Q: The target is a TonB-dependent receptor from Segetibacter, possibly just one domain of it: MAIISGIVKDARSKTPLNEAVVTLSSSAFQGQKFALTDSTGMYSVRNLPAGNYKIAFEMEGYEKFTQENIALQPGMSLGVSFEMVKARKSKDKKIKQENENVITIKKDEN

The starting binder is a 113-residue nanobody: DVQLQASGGGSVQAGGSLRLSCVASQNISIFVFMGWYRQVPGSQRERVALIIDTMIEYAGSVEGRFTISRDNAKNSIYLQMNNLKPEDSAVYYCRAYYGRSYWGQGTQVTVSS

Predicted complex (target, then binder):
């Protein structure tokens, strides 16, 4: 059984994001699995079957982000960290919105 | 649309017990997670207990003393609070998440020494 864990931060301030919702889905199981980040921005989901995963990061006031094609091998401990970008108000468009999403994926031995 | 109603708060002496209830206006099986939070005036709201997917999590300060449980037939979650301490005095809130957070009204818990 494998593990996915990581840290979620605000992309601009680098402040840890508490209570962000992490959602995992995979053809390896029905439905979805969820975790919440703590006050240090950390989350962990244990007892995961091997397979190909989609991970989503959500928080009120932030743009939702989804990463597909995350391969998880049996017994793997995978770090998936993400820096979330605040949601734009529809009437407050800026001319520059690029390159603030940062996802970091680190393989670790279990 | 979704309404949560918390109850069961009150005053007890240290070492006593209380059971909080939270009833949802609809089937709780749809929620990604549900949990209990508490807040003391002047402090940030603190997560106390959480049911998410197949896991139950507790704040370290209440582990071993508090038990969260779920009853889908009654659209309810509960917080059994044993061996209460004055530090547990707070307003307790239930929370449910489905695309957004829904919060119940608070129920006051007061523990006197």
């Amino acid at each position: 059984m494998a593990i996915i864990s990581g840290i979620v931060k605000d992309a601009r301030s680098k402040t840890p994001l508490n209570e962000a919702v992490v959602t995992l889905s995979s053809s390896a199981f029905q439905g979805q699995k969820f975790a919440l980040t703590d006050s240090t921005g950390m989350y962990s989901v244990r007892n995961l079957p091997a397979g190909n995963y989609k991970i989503a990061f959500e928080m009120e006031g932030y743009e939702k982000f989804t990463q597909e094609n995350i391969a998880l091998q049996p017994g793997m401990s995978l770090g998936v960290s993400f820096e979330m970008v605040k949601a734009r108000k529809s009437k407050d468009k800026k001319i520059k919105q690029e390159n603030e999403n940062v996802i970091t994926i680190k393989k670790d031995e279990n | 649309d979704v309404q949560l109603q918390a109850s069961g708060g009150g005053s007890v002496q240290a070492g006593g017990s209380l059971r909080l209830s939270c009833v949802a206006s609809q089937n709780i099986s749809i929620f990604v997670f549900m949990g209990w939070y508490r807040q003391v005036p002047g402090s940030q709201r603190e997560r106390v207990a959480l049911i998410i997917d197949t896991m139950i999590e507790y704040a370290g300060s209440v582990e071993g003393r508090f038990t969260i449980s779920r009853d889908n037939a009654k659209n309810s979650i509960y917080l059994q609070m044993n061996n209460l301490k004055p530090e547990d005095s707070a307003v307790y809130y239930c929370r449910a998440y489905y695309g957004r957070s829904y919060w119940g009204q608070g129920t006051q818990v007061t523990v006197s020494s």

How does it sit?

A: Every structure and outcome here is computed, with no experiment behind it. Numbering is sequential along each chain, not by an antibody scheme.

The nanobody lies against the target's strands. Its Val32 and Phe33 in CDR1, and Leu50 and Ile52 in CDR2, cover a hydrophobic patch of target Val21, Phe34, Ala35 and Leu36. Framework Tyr37 hydrogen-bonds to target Glu19, which also forms salt bridges with framework Arg47 and CDR3 Arg95. In CDR2, Asp53 pairs with target Lys33. In CDR3, Tyr97 rests on target Val21 and hydrogen-bonds to target Glu58.

Q: Is this binder improved by F33S, L50F and I52T?

A: It appears not; predicted binding worsens sharply, and no reliable pose emerges. All the replaced residues lay on the hydrophobic patch. Serine and threonine offer it less nonpolar surface, while phenylalanine may crowd target Leu36.

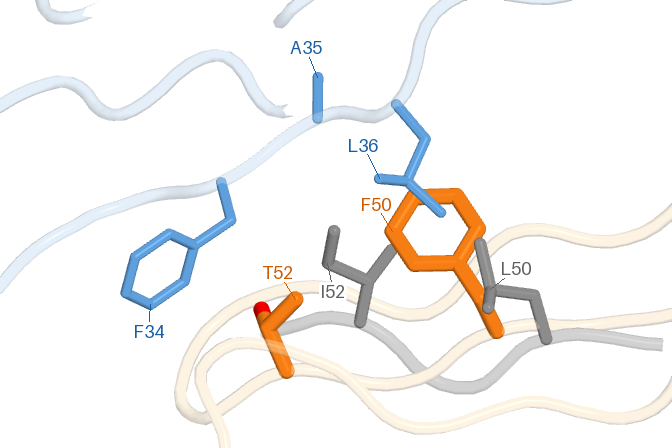
Binder changes I52T and L50F beside target Phe34, Ala35 and Leu36, with old side chains gray, new ones orange and target residues blue. Each close-up shows one of several predicted models, with close polar atoms joined by dashes; a bond that most other predictions lack is treated as absent in the text.

Q: Do L50Y, I52Q and R95G disrupt association with the target?

A: Yes, association is predicted to be severely disrupted, leaving no dependable pose. Polar groups replace the aliphatic side chains over target Phe34, Ala35 and Leu36, and glycine cannot form Arg95's salt bridge to target Glu19. Any of these could contribute.

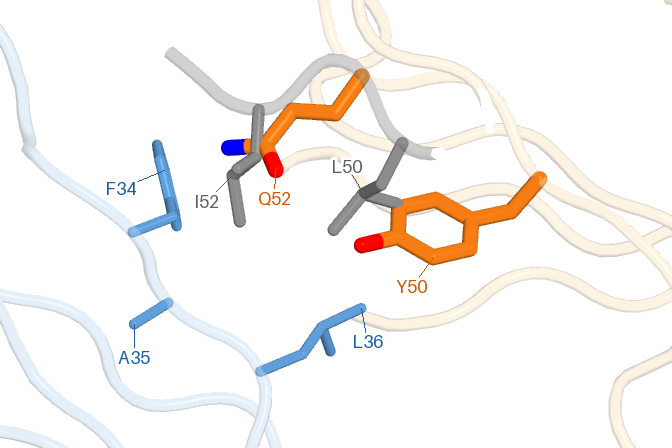
I52Q and L50Y near target Phe34, Ala35 and Leu36.

Q: Is the F33V, R95K, Y97D variant predicted to bind less well than the start?

A: Yes, much weaker binding is predicted, and its placement is uncertain. The rings that covered target Val21 are gone, and aspartate may repel target Glu58 where tyrosine hydrogen-bonded to it. Lysine keeps the charge at 95, but its own effect is hidden.

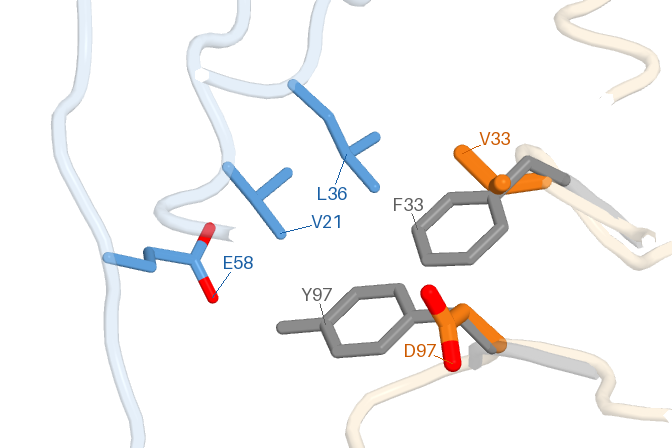
F33V and Y97D, laid onto the earlier pose, with target Val21, Leu36 and Glu58.

Q: Do V32I, I52V and R95N improve the binder?

A: It appears not; modelled binding is far worse, with no settled pose. Beside target Phe34, position 32 gains a carbon and position 52 loses one. Removing the charge that paired with target Glu19 looks more drastic, though it is not tested alone.

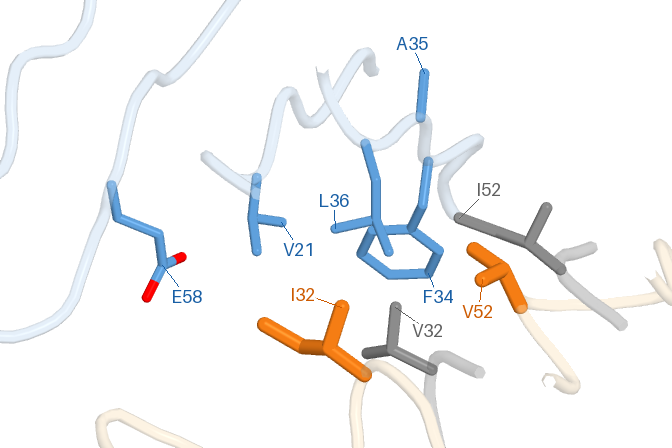
I52V and V32I among target Val21, Phe34, Ala35 and Leu36.

Q: Is association disrupted by L50K, R95S and Y97L?

A: Yes, heavily, according to the prediction, which cannot place the binder with confidence. Lysine brings a charge to hydrophobic target Leu36, serine gives up the salt bridge to target Glu19, and leucine has no hydroxyl for target Glu58.

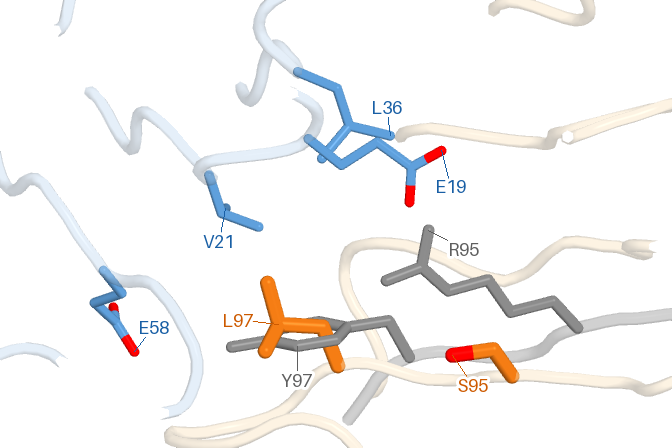
Y97L and R95S with target Glu19, Val21 and Glu58.

Q: Is weaker binding expected from F33Y, M34L and Y98S?

A: No, comparable binding is expected. Tyr33 covers target Val21 and Leu36 as phenylalanine did, suggesting the added hydroxyl is tolerated. Binder positions 34 in CDR1 and 98 in CDR3 make no lasting contact before or after. The backbone of binder Ser101 gains a hydrogen bond to target Glu60, without overall benefit, so the start remains the working design.

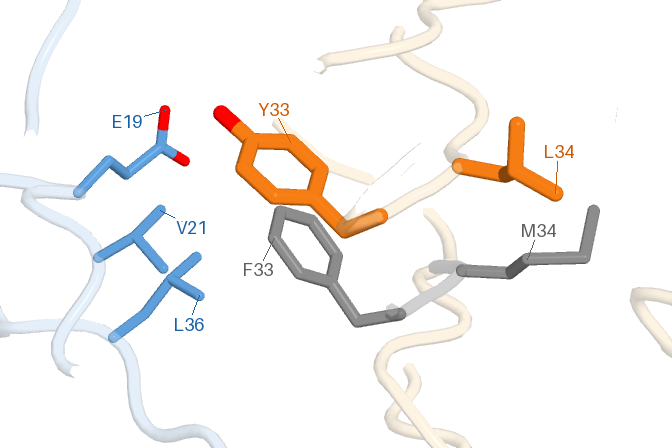
F33Y and M34L, shown with target Glu19, Val21 and Leu36.

Q: Is the binder improved by V32I, F33Y and M55K?

A: It appears so; predicted binding is better, and this becomes the working design. Ile32 reaches target Val21 as well as Phe34, plausibly filling the patch more completely, and Tyr33 keeps the old ring's contacts. In CDR2, Lys55 grazes target Phe34, Ala35 and Ser44, where methionine had no steady partner.

Elsewhere, binder Asp53 gains a hydrogen bond to the backbone of target Phe34, Tyr97 settles against target Glu58, and Ser101 bonds to target Glu60. No single change can take the credit.

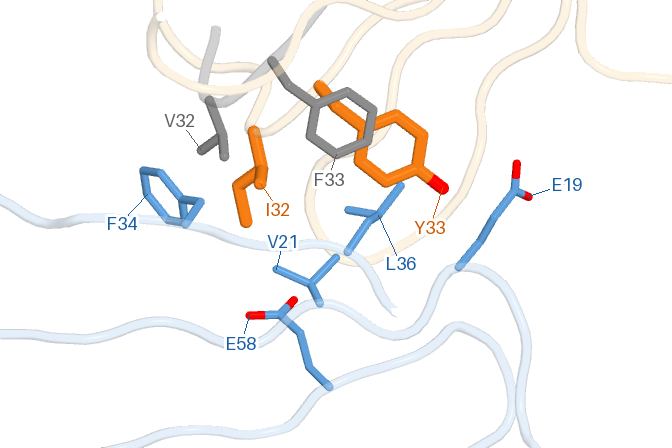
F33Y and V32I against target Val21, Phe34 and Leu36.

Q: Do D53T, Y97P and S101G disrupt association?

A: Yes, a severe disruption is predicted, with no trustworthy pose. The replaced residues hydrogen-bonded to the target's Phe34 backbone, Glu58 and Glu60, respectively. Proline also removes the ring over target Val21 and may distort CDR3.

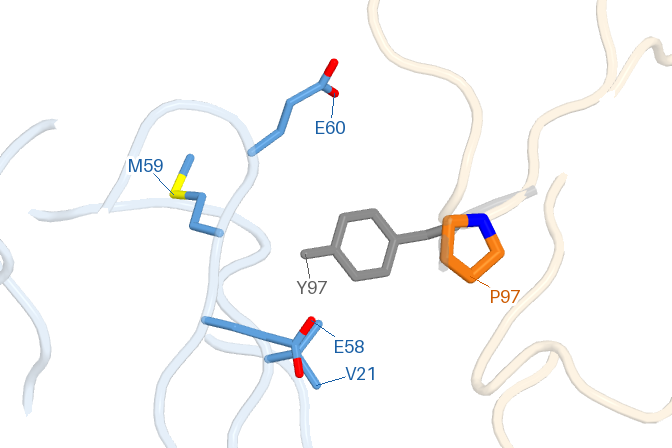
Y97P, laid onto the earlier pose, near target Val21, Glu58 and Glu60.

Q: Would the L50V, Y97P, R100Y variant be expected to bind less well than the working design?

A: Yes, far weaker binding is predicted, and the pose is unresolved. Proline again displaces the tyrosine serving target Val21 and Glu58. Valine has less reach toward target Leu36, and CDR3 loses the positive Arg100 that lay against target Glu60.

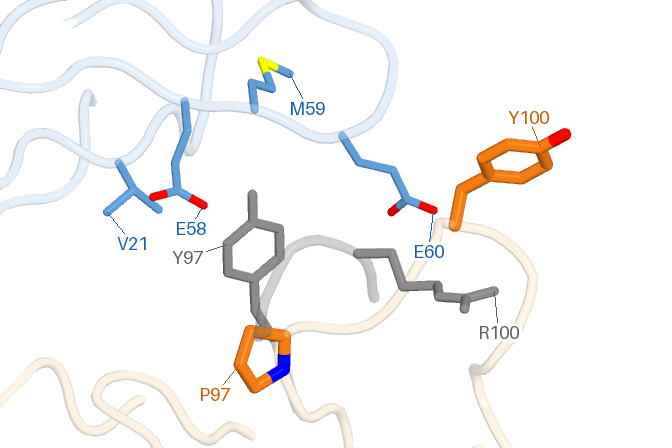
Y97P and R100Y, laid onto the earlier pose, with target Val21, Glu58 and Glu60.

Q: Do S29D, E57L and Y98R make a better binder?

A: It appears so; computed binding improves, and the working design takes on all three. In CDR2, Leu57 brushes target Leu36, which glutamate did not steadily touch, so it may extend the hydrophobic cover. Neither position 29 in CDR1 nor 98 in CDR3 holds a contact before or after. The contacts explain little of this gain.

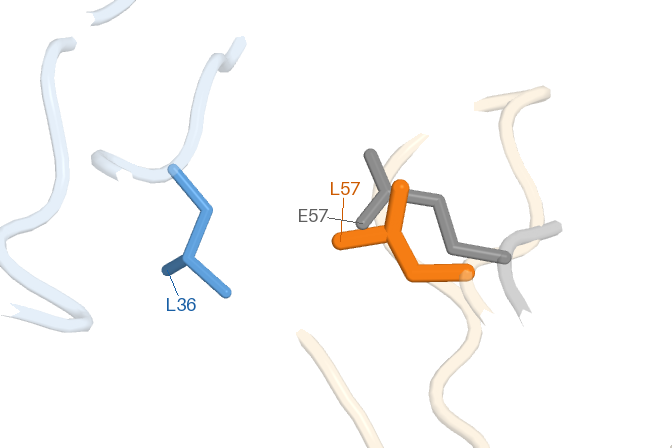
E57L beside target Leu36.

Q: Do Y33D, L57N and R100H disrupt association?

A: Yes, predicted association suffers badly, and no pose is convincing. Aspartate puts a charge where a ring covered target Val21 and Leu36, probably at a high cost. Asparagine and histidine replace residues that only skimmed target Leu36 and Glu60.

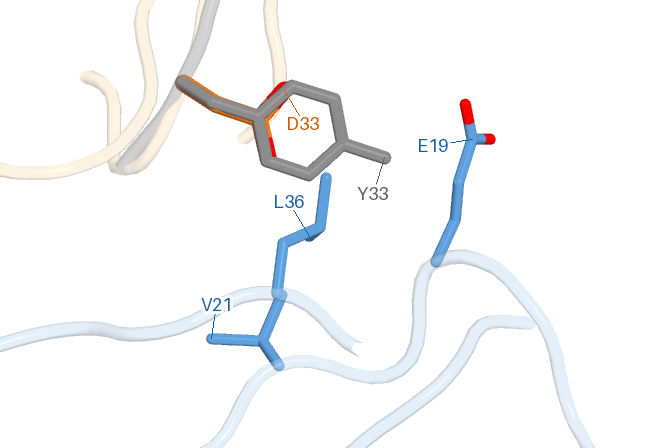
Y33D, laid onto the earlier pose, with target Glu19, Val21 and Leu36.

Q: Are D53Y, R100L and S101Y expected to weaken binding?

A: Yes, much weaker binding is expected, without a credible pose. Bulky tyrosines replace the small residues that hydrogen-bonded to the target's Phe34 backbone and Glu60, and may not fit there. Leucine also removes a positive charge near that glutamate.

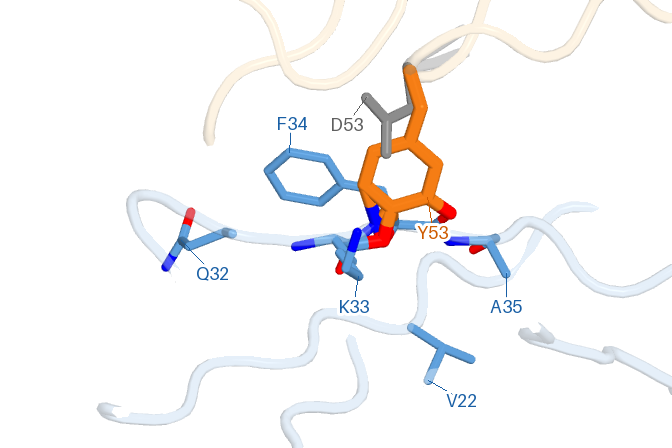
D53Y near target Gln32, Lys33, Phe34 and Ala35.

Q: Is the working design improved by I52L, G99T and S101T?

A: It appears not; predicted binding is far worse. Leu52 still meets target Phe34 and Ala35 but loses the Leu36 contact that isoleucine makes in the working design, and binder Asp53 loses its bond to the Phe34 backbone. In CDR3, Thr101 keeps serine's bonds to target Glu60, while Thr99 lightly touches target Glu58 and Glu60, where glycine grazed only Glu58. The losses suggest that branching at 52 matters, though the threonines may share the blame.

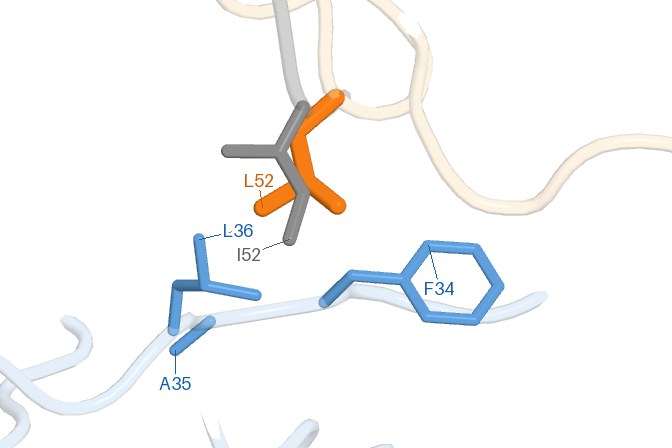
I52L against target Phe34, Ala35 and Leu36.

Q: Is association disrupted by I32F, R100L and S101T?

A: Yes, strongly, in the prediction, and the binder finds no clear position. Phenylalanine may be too large for isoleucine's place against target Val21 and Phe34. Leucine again removes the charge near target Glu60. Threonine kept the bonds to that glutamate in the previous variant, making it a less obvious suspect.

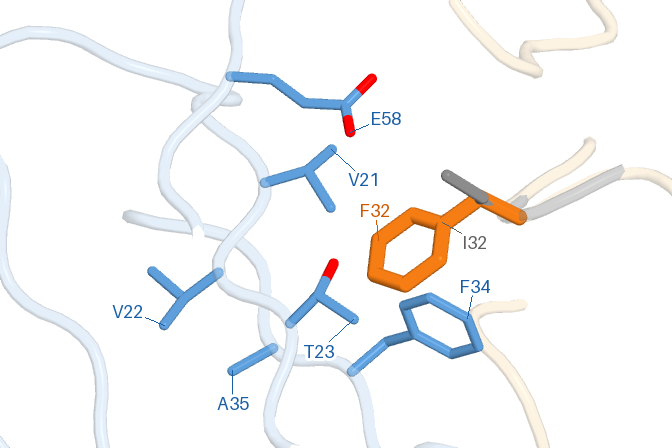
I32F, laid onto the earlier pose, near target Val21, Phe34 and Glu58.

Q: Would poorer binding be expected with I32H, I52F and R100K?

A: Yes, far poorer binding is predicted, with the pose left in doubt. Rings replace both isoleucines flanking target Phe34, which may spoil the fit through bulk or, for histidine, polarity. Lysine preserves the charge near target Glu60 and seems the mildest change.

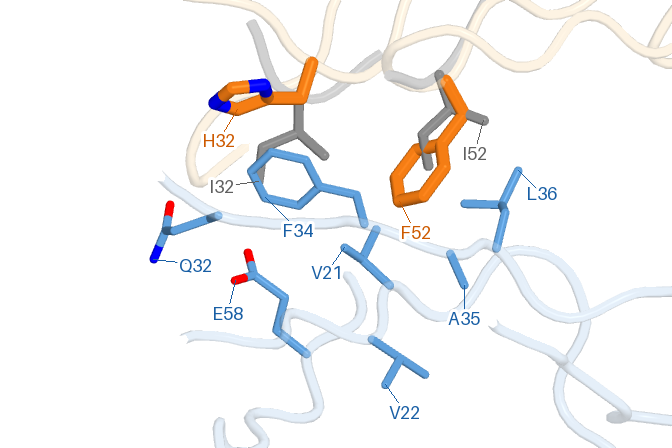
I52F and I32H, laid onto the earlier pose, around target Val21, Phe34, Ala35 and Leu36.

Q: Do Y33H, K55R and L57Y improve the binder?

A: It appears not; modelled binding falls steeply. His33 keeps target Leu36 but loses Val21, perhaps because it is smaller and more polar than tyrosine. Arg55 trades lysine's glancing contacts for a hydrogen bond to the backbone of target Phe34, while binder Asp53 loses its own bond there. Tyr57 only skims target Leu36, as leucine did. A new hydrogen bond need not mean a better interface.

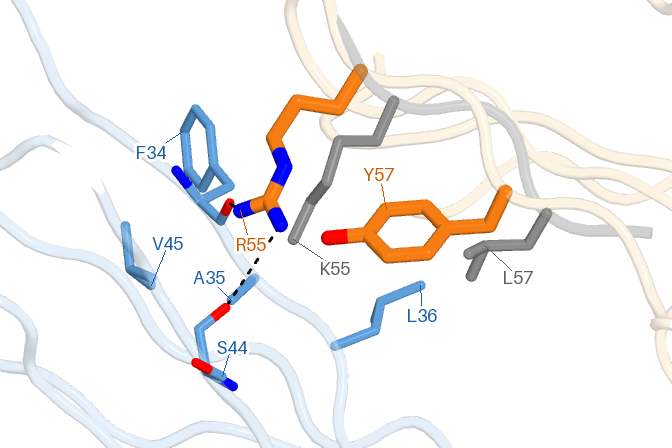
K55R and L57Y near target Phe34, Ala35, Leu36 and Ser44.

Q: Which design is best overall?

A: The one carrying V32I, F33Y and M55K together with S29D, E57L and Y98R. It is predicted to bind far better than the start, though its modelled interface is only moderately confident.

Its sequence is: DVQLQASGGGSVQAGGSLRLSCVASQNIDIFIYMGWYRQVPGSQRERVALIIDTKILYAGSVEGRFTISRDNAKNSIYLQMNNLKPEDSAVYYCRAYRGRSYWGQGTQVTVSS

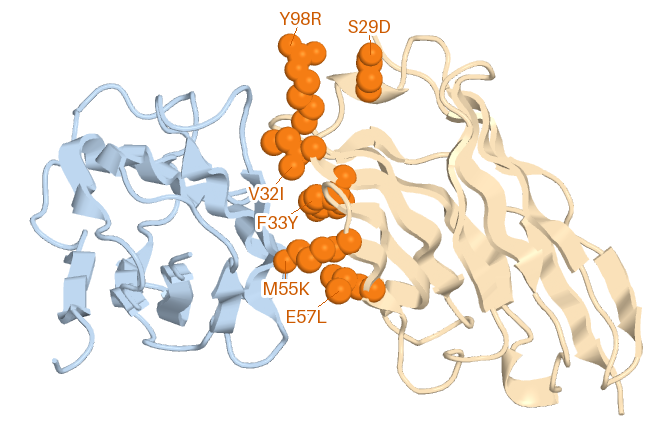
The final complex, with the target pale blue, the binder pale orange and side chains that differ from the start as orange spheres.

Q: What does this target want from a binder?

A: The predictions favor close hydrophobic cover of target Val21, Phe34, Ala35 and Leu36: isoleucine at binder positions 32 and 52, tyrosine or phenylalanine at 33, and leucine at 50. Around that patch, they favor keeping Tyr37, Arg47 and Arg95 for target Glu19, Asp53 for the target's Phe34 backbone, Tyr97 for target Val21 and Glu58, and a small hydroxyl side chain at 101 for target Glu60. Lys55 and Leu57 suit the rim, though their individual value is unknown.

They disfavor small or charged residues at 33, rings at 32, 50 or 52, and replacing Asp53, Arg95 or Tyr97. Variants lacking Arg100 also fare poorly, despite its modest contact. Because the changes always come in groups, these preferences are inferences, and none is established for a position alone.